# Shaping a minibinder for lysozyme

The target is lysozyme, and the site poses an awkward chemical problem. It consists mostly of loops, where glycines and alanines leave the backbone exposed among lysines, arginines and a few hydrophobic side chains. How should an 84-residue minibinder divide its surface among charge, hydrogen bonding and packing?

Every structure here is a prediction, and every effect on binding is a model's judgment of the interface rather than a measurement.

Target sequence: MSKPMRYLVIHCTATKAGREVTSEEIRRWHTAPKSKGGRGWKQVGYTDLFHLDGSVERLVGNNEDAQVDPWEITNGAAGYNSISRHIVYAGGLDAQGNPADTRTEAQKTALKRYVQDFNRRFPAIRIVGHHQLNPGKACPSFDVRAWLSSFGIKQ

Starting binder: MSALFALLPPDDQAFVRRMMQEVQEAKKHDGGAAYAAFRKVYKKIRKAIKGNPLLKAVFREVLRPIRQHPAPGDAIDDEEAEEN

In silico complex, binder last:
């Protein structure tokens, strides 16, 4: 049974600045068995992937309504997945492997367009960073609340 | 290192140094490769701290900044969740 969506959650892939990430890598990282270095999940963690050039790749089908159907669920944040959509940008680490806002200008533009459209279509659904659901994590490596406020979206 | 580190027996001090070296090697990876590498290191740490409260306290301190990184933090959280 579907549930009302409560969150759009922004993530990073935890990869270094300038390193592109493919959908195949994400599928391997998330769904490969733990014995082969993966997380062993039955589904990837994210619905949409924002590439370094700002292109957006859909990873898991979605009917674009305010409900989360069981077949739309992705595994981006334990405890929240049945009430969330997860989106991810390639990046989140500086050259030393520390959390950093590595979003390219194209990624910033694409993410802003995406969240503005999302907020317009679904004003009751909160747009948050992963760290706001799982305190103590740096993902997505920038302050989502401050970012949204800079163009007039209140969480 | 923390003040608690100095209280460890020499073998445990050497182990902490070896594990922190492995943490630095794991940081050379990113994404899922980093996750896998950190998970292997943390498994060794988790086994060693079982029944050793002082060693556990030392690792809690030295790993605190590491847990904030996306890949190491996820790996540590996943291993702790598997405890129950």
């Amino acid at each position: 049974m579907s549930k009302p969506m409560r969150y759009l959650v922004i993530h990073c892939t935890a990869t270094k600045a300038g390193r592109e990430v493919t959908s195949e890598e994400i599928r391997r990282w998330h769904t490969a068995p733990k014995s082969k270095g993966g997380r062993g999940w039955k589904q990837v963690g994210y619905t949409d992937l924002f590439h370094l050039d700002g292109s957006v790749e859909r990873l898991v089908g979605n009917n674009e309504d305010a409900q989360v159907d069981p077949w739309e669920i992705t595994n981006g944040a334990a405890g929240y997945n049945s009430i969330s959509r997860h989106i991810v940008y390639a990046g989140g680490l500086d050259a030393q492997g520390n959390p950093a806002d590595t979003r390219t200008e194209a990624q910033k533009t694409a993410l802003k367009r995406y969240v503005q459209d999302f907020n317009r279509r679904f004003p009751a659904i909160r747009i948050v960073g992963h760290h706001q659901l799982n305190p103590g994590k740096a993902c997505p490596s920038f302050d989502v609340r401050a970012w949204l406020s800079s163009f007039g979206i209140k969480q | 290192m923390s003040a608690l580190f100095a209280l460890l027996p020499p073998d445990d001090q050497a182990f902490v140094r070896r594990m922190m070296q492995e943490v630095q090697e794991a940081k050379k990876h990113d994404g899922g490769a980093a996750y896998a590498a950190f998970r292997k290191v943390y498994k060794k740490i988790r086994k060693a701290i079982k029944g050793n409260p002082l060693l556990k306290a030392v690792f809690r301190e030295v790993l605190r900044p590491i847990r904030q990184h996306p890949a190491p933090g996820d790996a540590i959280d996943d291993e702790e969740a598997e405890e129950n």

Replacements are always in the binder, and target residues are marked as such. Each variant is compared with the baseline, the best design so far.

## Variant 1

What happens with K43R + Q68R, in helices 3 and 4?

Result: The variant ranks about the same, and the baseline stays. Neither residue at 43 holds a steady contact. R68 keeps the hydrogen bond to target A138, which joins backbone to backbone and needs no particular side chain.

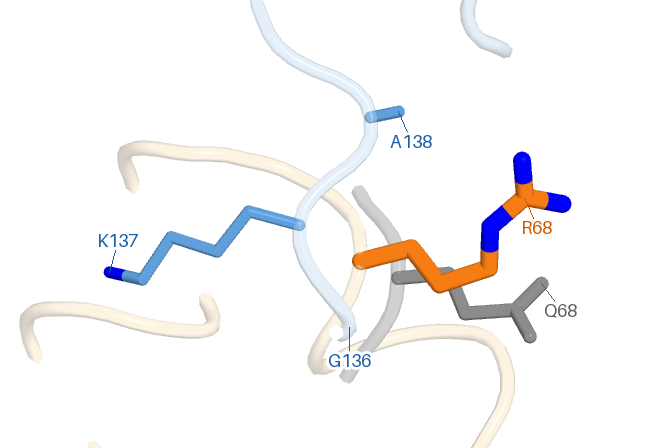
Q68R near target G136, K137 and A138, with the old side chain gray, the new one orange and target residues blue. Each close-up shows one of several predicted models, with close polar atoms joined by dashes; some don't hold up in repeat predictions, and the text doesn't count them.

## Variant 2

How does G32N + A36Q + Q68K, also in helices 3 and 4, fare?

Result: It is more likely to bind, by the model, and becomes the baseline. G32 only grazed the target, whereas N32 packs against target W29. N32 and Q36 both hydrogen-bond to the backbone of target G37, where A36 merely packed, so amides plausibly suit this exposed loop. K68 adds packing on target G136, and P70 settles against target C12 and C139, although D30 loses its salt bridge to target R19.

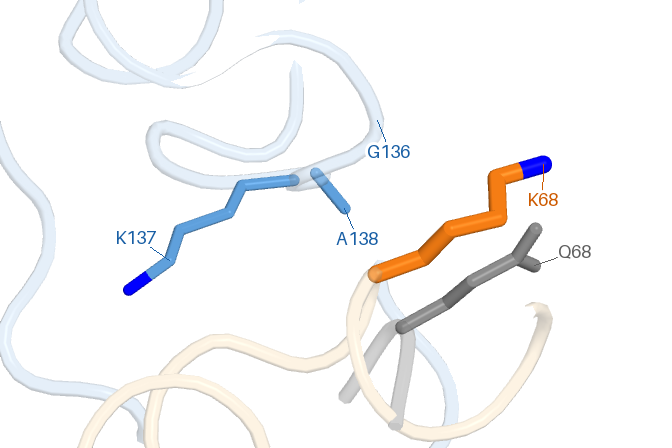
Q68K beside target G136, K137 and A138.

## Variant 3

What about D30E + R67G + P72F, in a loop and helices 4 and 5?

Result: The combination is computed to be strongly favorable and is carried forward. The longer E30 keeps D30's contacts with target T15 and K16 and also reaches target R19. Position 67 remains marginal, and 72 has no steady contact. These modest changes do not explain so large a gain.

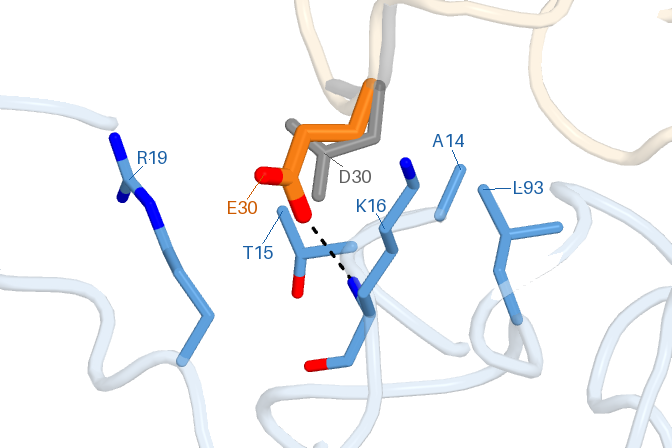
D30E with target T15, K16 and R19.

## Variant 4

What follows from E30G + Y35L + H69T, in two loops and helix 3?

Result: The variant ranks far worse, and the model cannot place it reliably. In the baseline, E30 lies against target T15, K16 and R19, Y35 against target R39, and H69 touches target L93 and hydrogen-bonds to target G97. Shrinking all three may remove too much support.

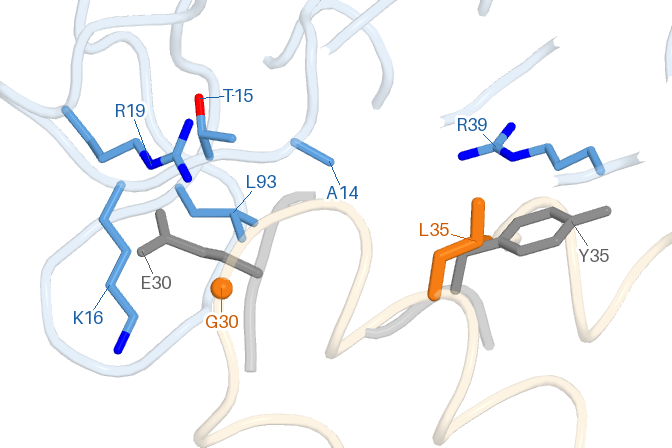
E30G and Y35L laid onto the earlier pose, near target K16, R19 and R39.

## Variant 5

How does K27N + G67Y + D78W, in helices 2, 4 and 5, compare?

Result: It is expected to help, giving a new baseline. N27 gives up K27's hydrogen bond to target N98, but two marginal positions become packing sites. Y67 rests on target G136 and K137, and W78 covers target W41, N75, A77 and A78. Broad aromatic faces probably suit these patches.

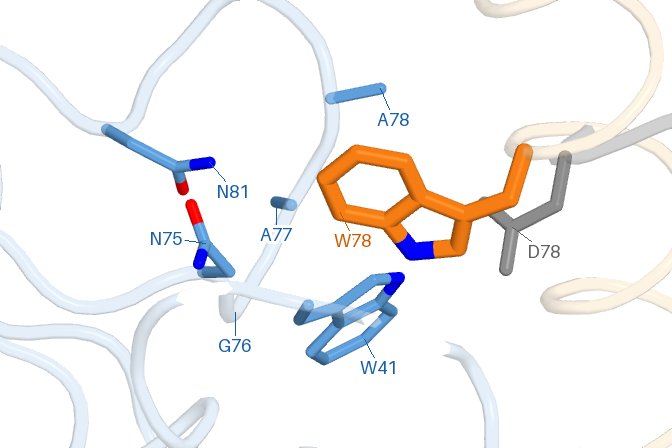
D78W with target W41, N75, A77 and A78.

## Variant 6

What does N27K + H29Y + Y67G do, in helix 2, the next loop and helix 4?

Result: It ranks worse and is set aside. K27 regains its bond to target N98, position 29 still has no steady partner, and G67 loses the packing on target G136 and K137. Since W78 remains, Y67 may have contributed to the previous gain.

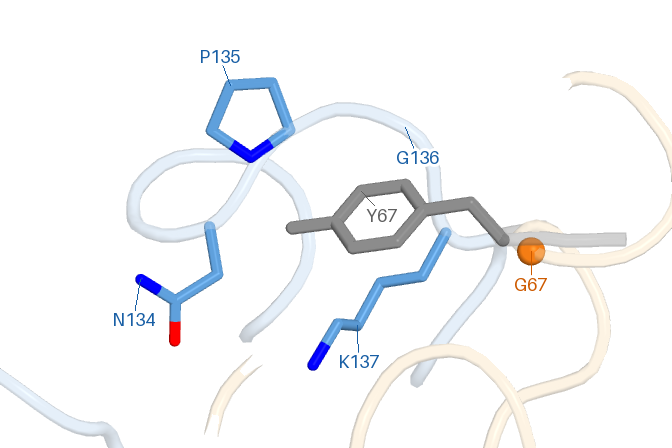
Y67G beside target G136 and K137.

## Variant 7

What comes of Y67N + K68M + P70Q, in helices 4 and 5?

Result: The variant is far less likely to bind, by the model, and its placement is uncertain. It removes the Y67 ring, the charge of K68 beside target A138, and the proline nestled among target C12, A14, L93 and C139. A polar glutamine may fit that largely nonpolar patch poorly.

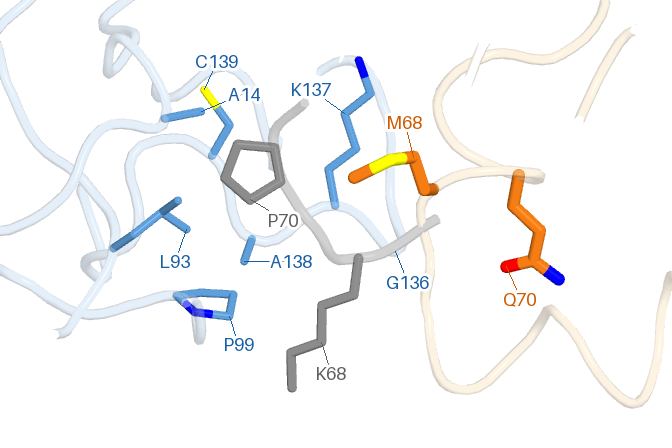
P70Q and K68M laid onto the earlier pose, near target A14, L93, A138 and C139.

## Variant 8

How does N27D + G31A + K68R, in helix 2, a loop and helix 4, fare?

Result: It is computed to be strongly unfavorable, with no dependable binding geometry. N27 was peripheral, and arginine at 68 was tolerated in variant 1. Suspicion therefore falls on G31, whose backbone hydrogen-bonds to target A14. Even a methyl group could crowd that close approach.

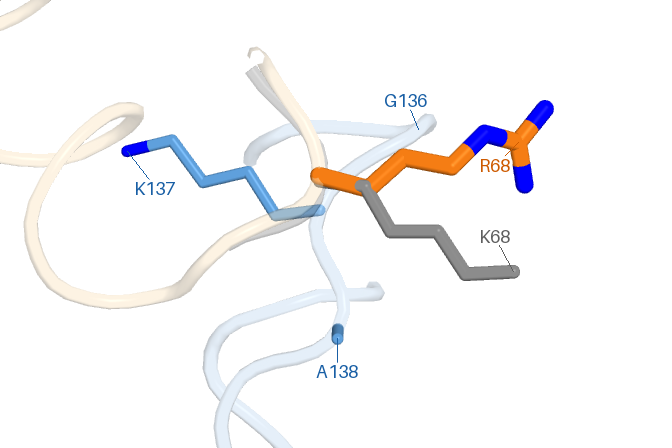
K68R near target G136, K137 and A138.

## Variant 9

What happens with Q36A + K68Q, in helices 3 and 4?

Result: The pair is expected to hurt considerably. Alanine cannot make Q36's hydrogen bonds to the backbone of target G37 and G38. Q68 keeps the backbone bond to target A138 and adds one to target G136, but loses K68's packing. Either loss could matter.

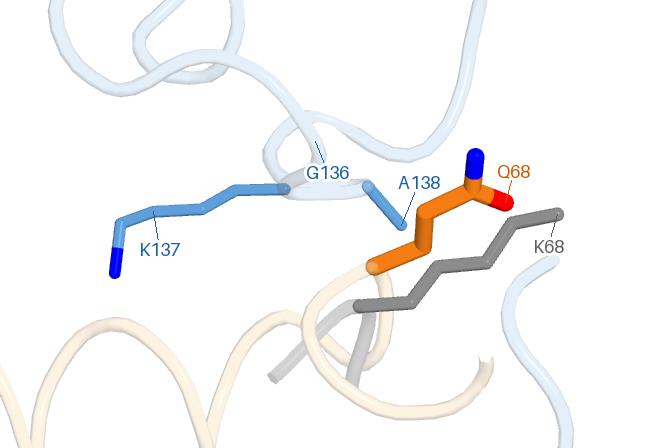
K68Q beside target G136, K137 and A138.

## Variant 10

What about D74E + W78R, both in helix 5?

Result: The variant ranks better and becomes the baseline. E74 preserves the salt bridge to target K137. R78 gives up tryptophan's packing on target A77 and A78 but still lies against target W41 and N75. It also hydrogen-bonds to the side chain of target N75 and the backbone of target N75 and G76. Arginine's flat, donor-rich tip seems to suit a patch that is both aromatic and polar.

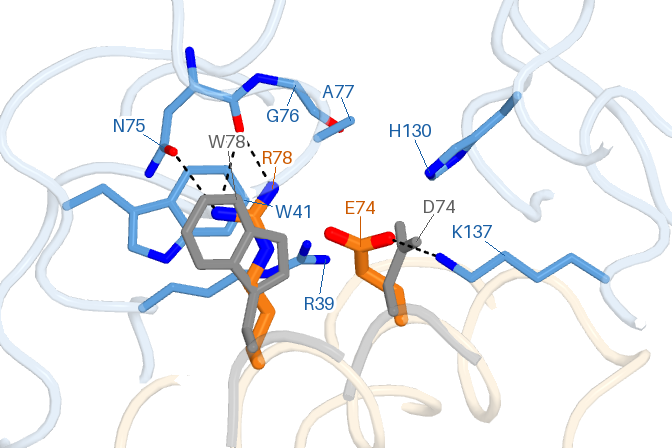
W78R and D74E with target W41, N75, G76 and K137.

## Variant 11

How does K28P + E74S, in helices 2 and 5, compare?

Result: It ranks far worse. Position 28 only brushes target K16 either way, while the short, neutral S74 loses the salt bridge to target K137. That loss is a likely cause, though proline could also distort helix 2.

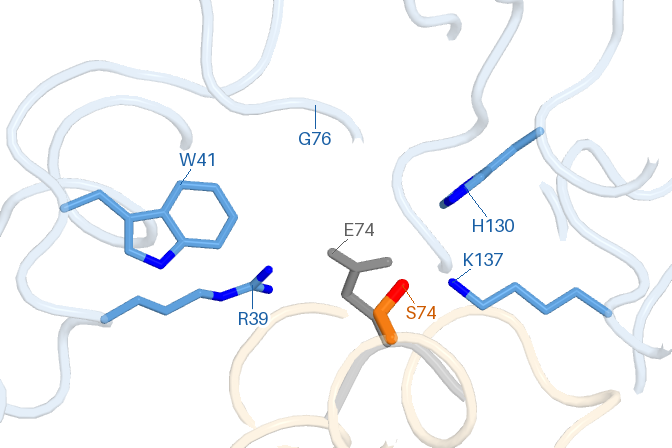
E74S near target H130 and K137.

## Variant 12

What follows from N27R + P70Q + E82G, in helices 2 and 5?

Result: The set is computed to be highly unfavorable. Position 27 trades a hydrogen bond to target Q96 for one to target N98. Q70 bonds to the backbone of target C12 but loses packing on target L93 and P99, and G82 forfeits the salt bridge to target K34. Q36, H69 and R78 also lose hydrogen bonds, suggesting a wider shift.

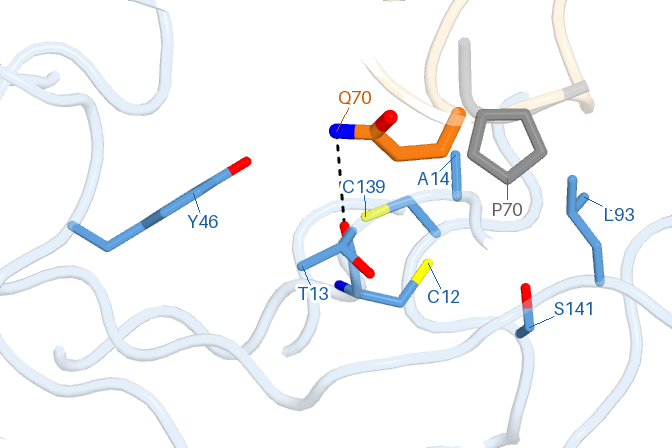
P70Q among target C12, A14, L93 and C139.

## Variant 13

What does E30Q + Y67W + R78L do, in a loop and helices 4 and 5?

Result: The variant is much less likely to bind, by the model. Q30 keeps E30's contacts, though not its charge. W67 loses tyrosine's packing, so an aromatic ring alone seems insufficient. L78 touches target W41 but cannot make arginine's hydrogen bonds, and E74 switches from target K137 to target R39.

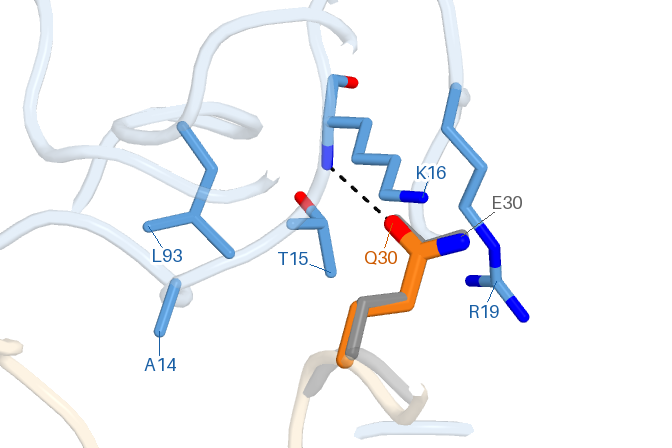
E30Q with target T15, K16 and R19.

## Variant 14

What comes of K28Q + Y35E + K68E, in helices 2, 3 and 4?

Result: It ranks far worse, and no reliable complex emerges. K28 was marginal, but Y35 packed on target R39 and K68 on target A138. Nearby positive charges on the target evidently do not guarantee that acids will suit these positions.

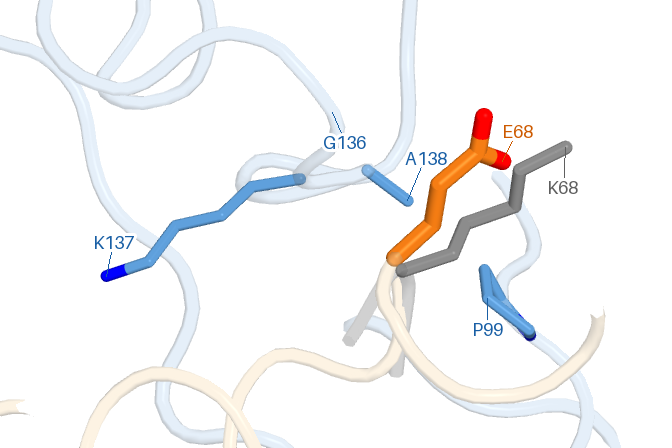
K68E laid onto the earlier pose, near target K137 and A138.

## Variant 15

How does N32E + D77L + R78I, in helices 3 and 5, fare?

Result: It is expected to hurt badly, and the model is unsure where the binder sits. N32 hydrogen-bonded to target G37 and R39, D77 paired with target K137, and R78 bonded to target N75 and G76. Glutamate lacks asparagine's donor group, and the hydrocarbon side chains can replace neither polar role.

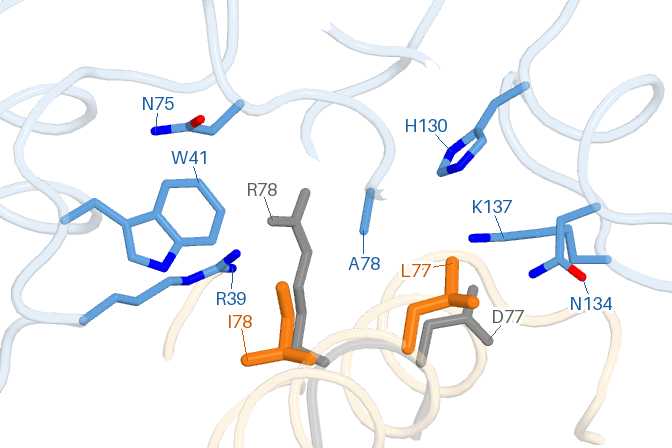
R78I and D77L near target W41, N75 and K137.

## Variant 16

What happens with Q36L + Y67V + R78A, in helices 3, 4 and 5?

Result: The variant is computed to be very unfavorable. L36 packs against target G37 without glutamine's hydrogen bonds, V67 scarcely reaches target G136, and the alanine at 78 has no steady contact. E74 again leaves target K137 for target R39. These nonpolar side chains seem short of both reach and donors.

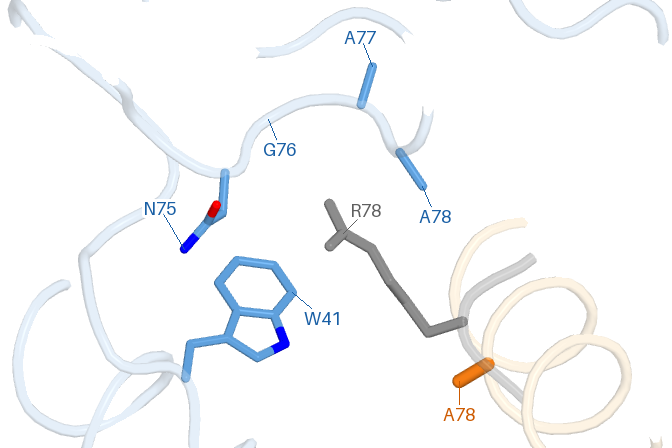
R78A near target W41, N75 and G76.

## Variant 17

How does Y67R + K68Q + R78E, in helices 4 and 5, compare?

Result: It ranks far worse. R67 only grazes target G136 and K137, and Q68 retains the backbone bond to target A138 without the packing. E78 loses arginine's hydrogen bonds, as expected of an acid facing backbone carbonyls. E74 gains a salt bridge to target R39, while N32 loses its bond there.

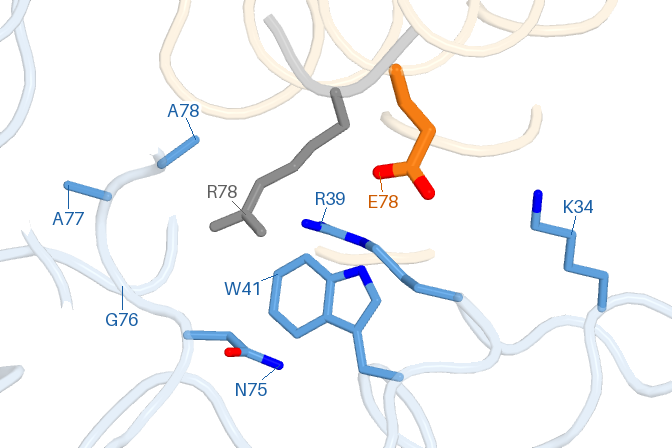
R78E near target R39, W41, N75 and G76.

## What this target wants

The best design is variant 10, which carries forward the replacements of variants 2, 3 and 5, with arginine superseding tryptophan at 78. It ranks far better than the start, and its predicted interface is confident.

Final binder: MSALFALLPPDDQAFVRRMMQEVQEANKHEGNAAYQAFRKVYKKIRKAIKGNPLLKAVFREVLRPIYKHPAFGEAIDREEAEEN

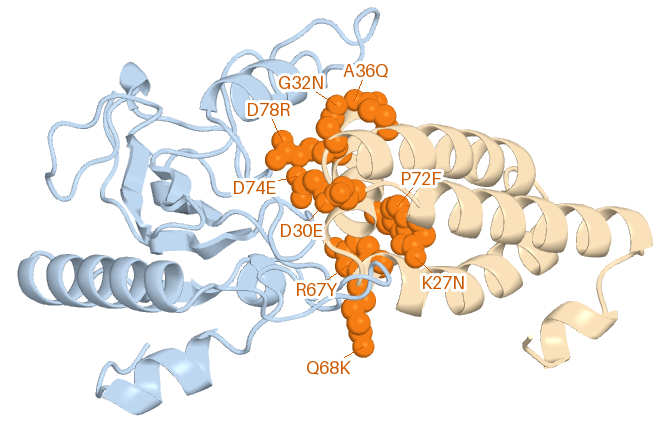
The final complex, with the target pale blue, the binder pale orange and side chains that differ from the start as orange spheres.

Because replacements always came in groups, preferences at single positions are inferences. The predictions favor hydrogen bonds to the target's exposed loop backbone, from amides at binder positions 32 and 36 and from arginine at 78, which also packs on target W41. They favor acids at 74 and 77 for target K137 and at 82 for target K34, with glutamate at 30 along target T15 and K16.

For close fit, they favor glycine at 31, tyrosines at 35 and 67, lysine at 68, histidine at 69, and proline at 70 against the nonpolar patch around target C12, A14 and L93.

They disfavor glutamine at 70, aliphatic side chains at 36 and 78, removing the acids that face target lysines, and placing acids at 32, 35, 68 or 78 simply because positive charge is nearby.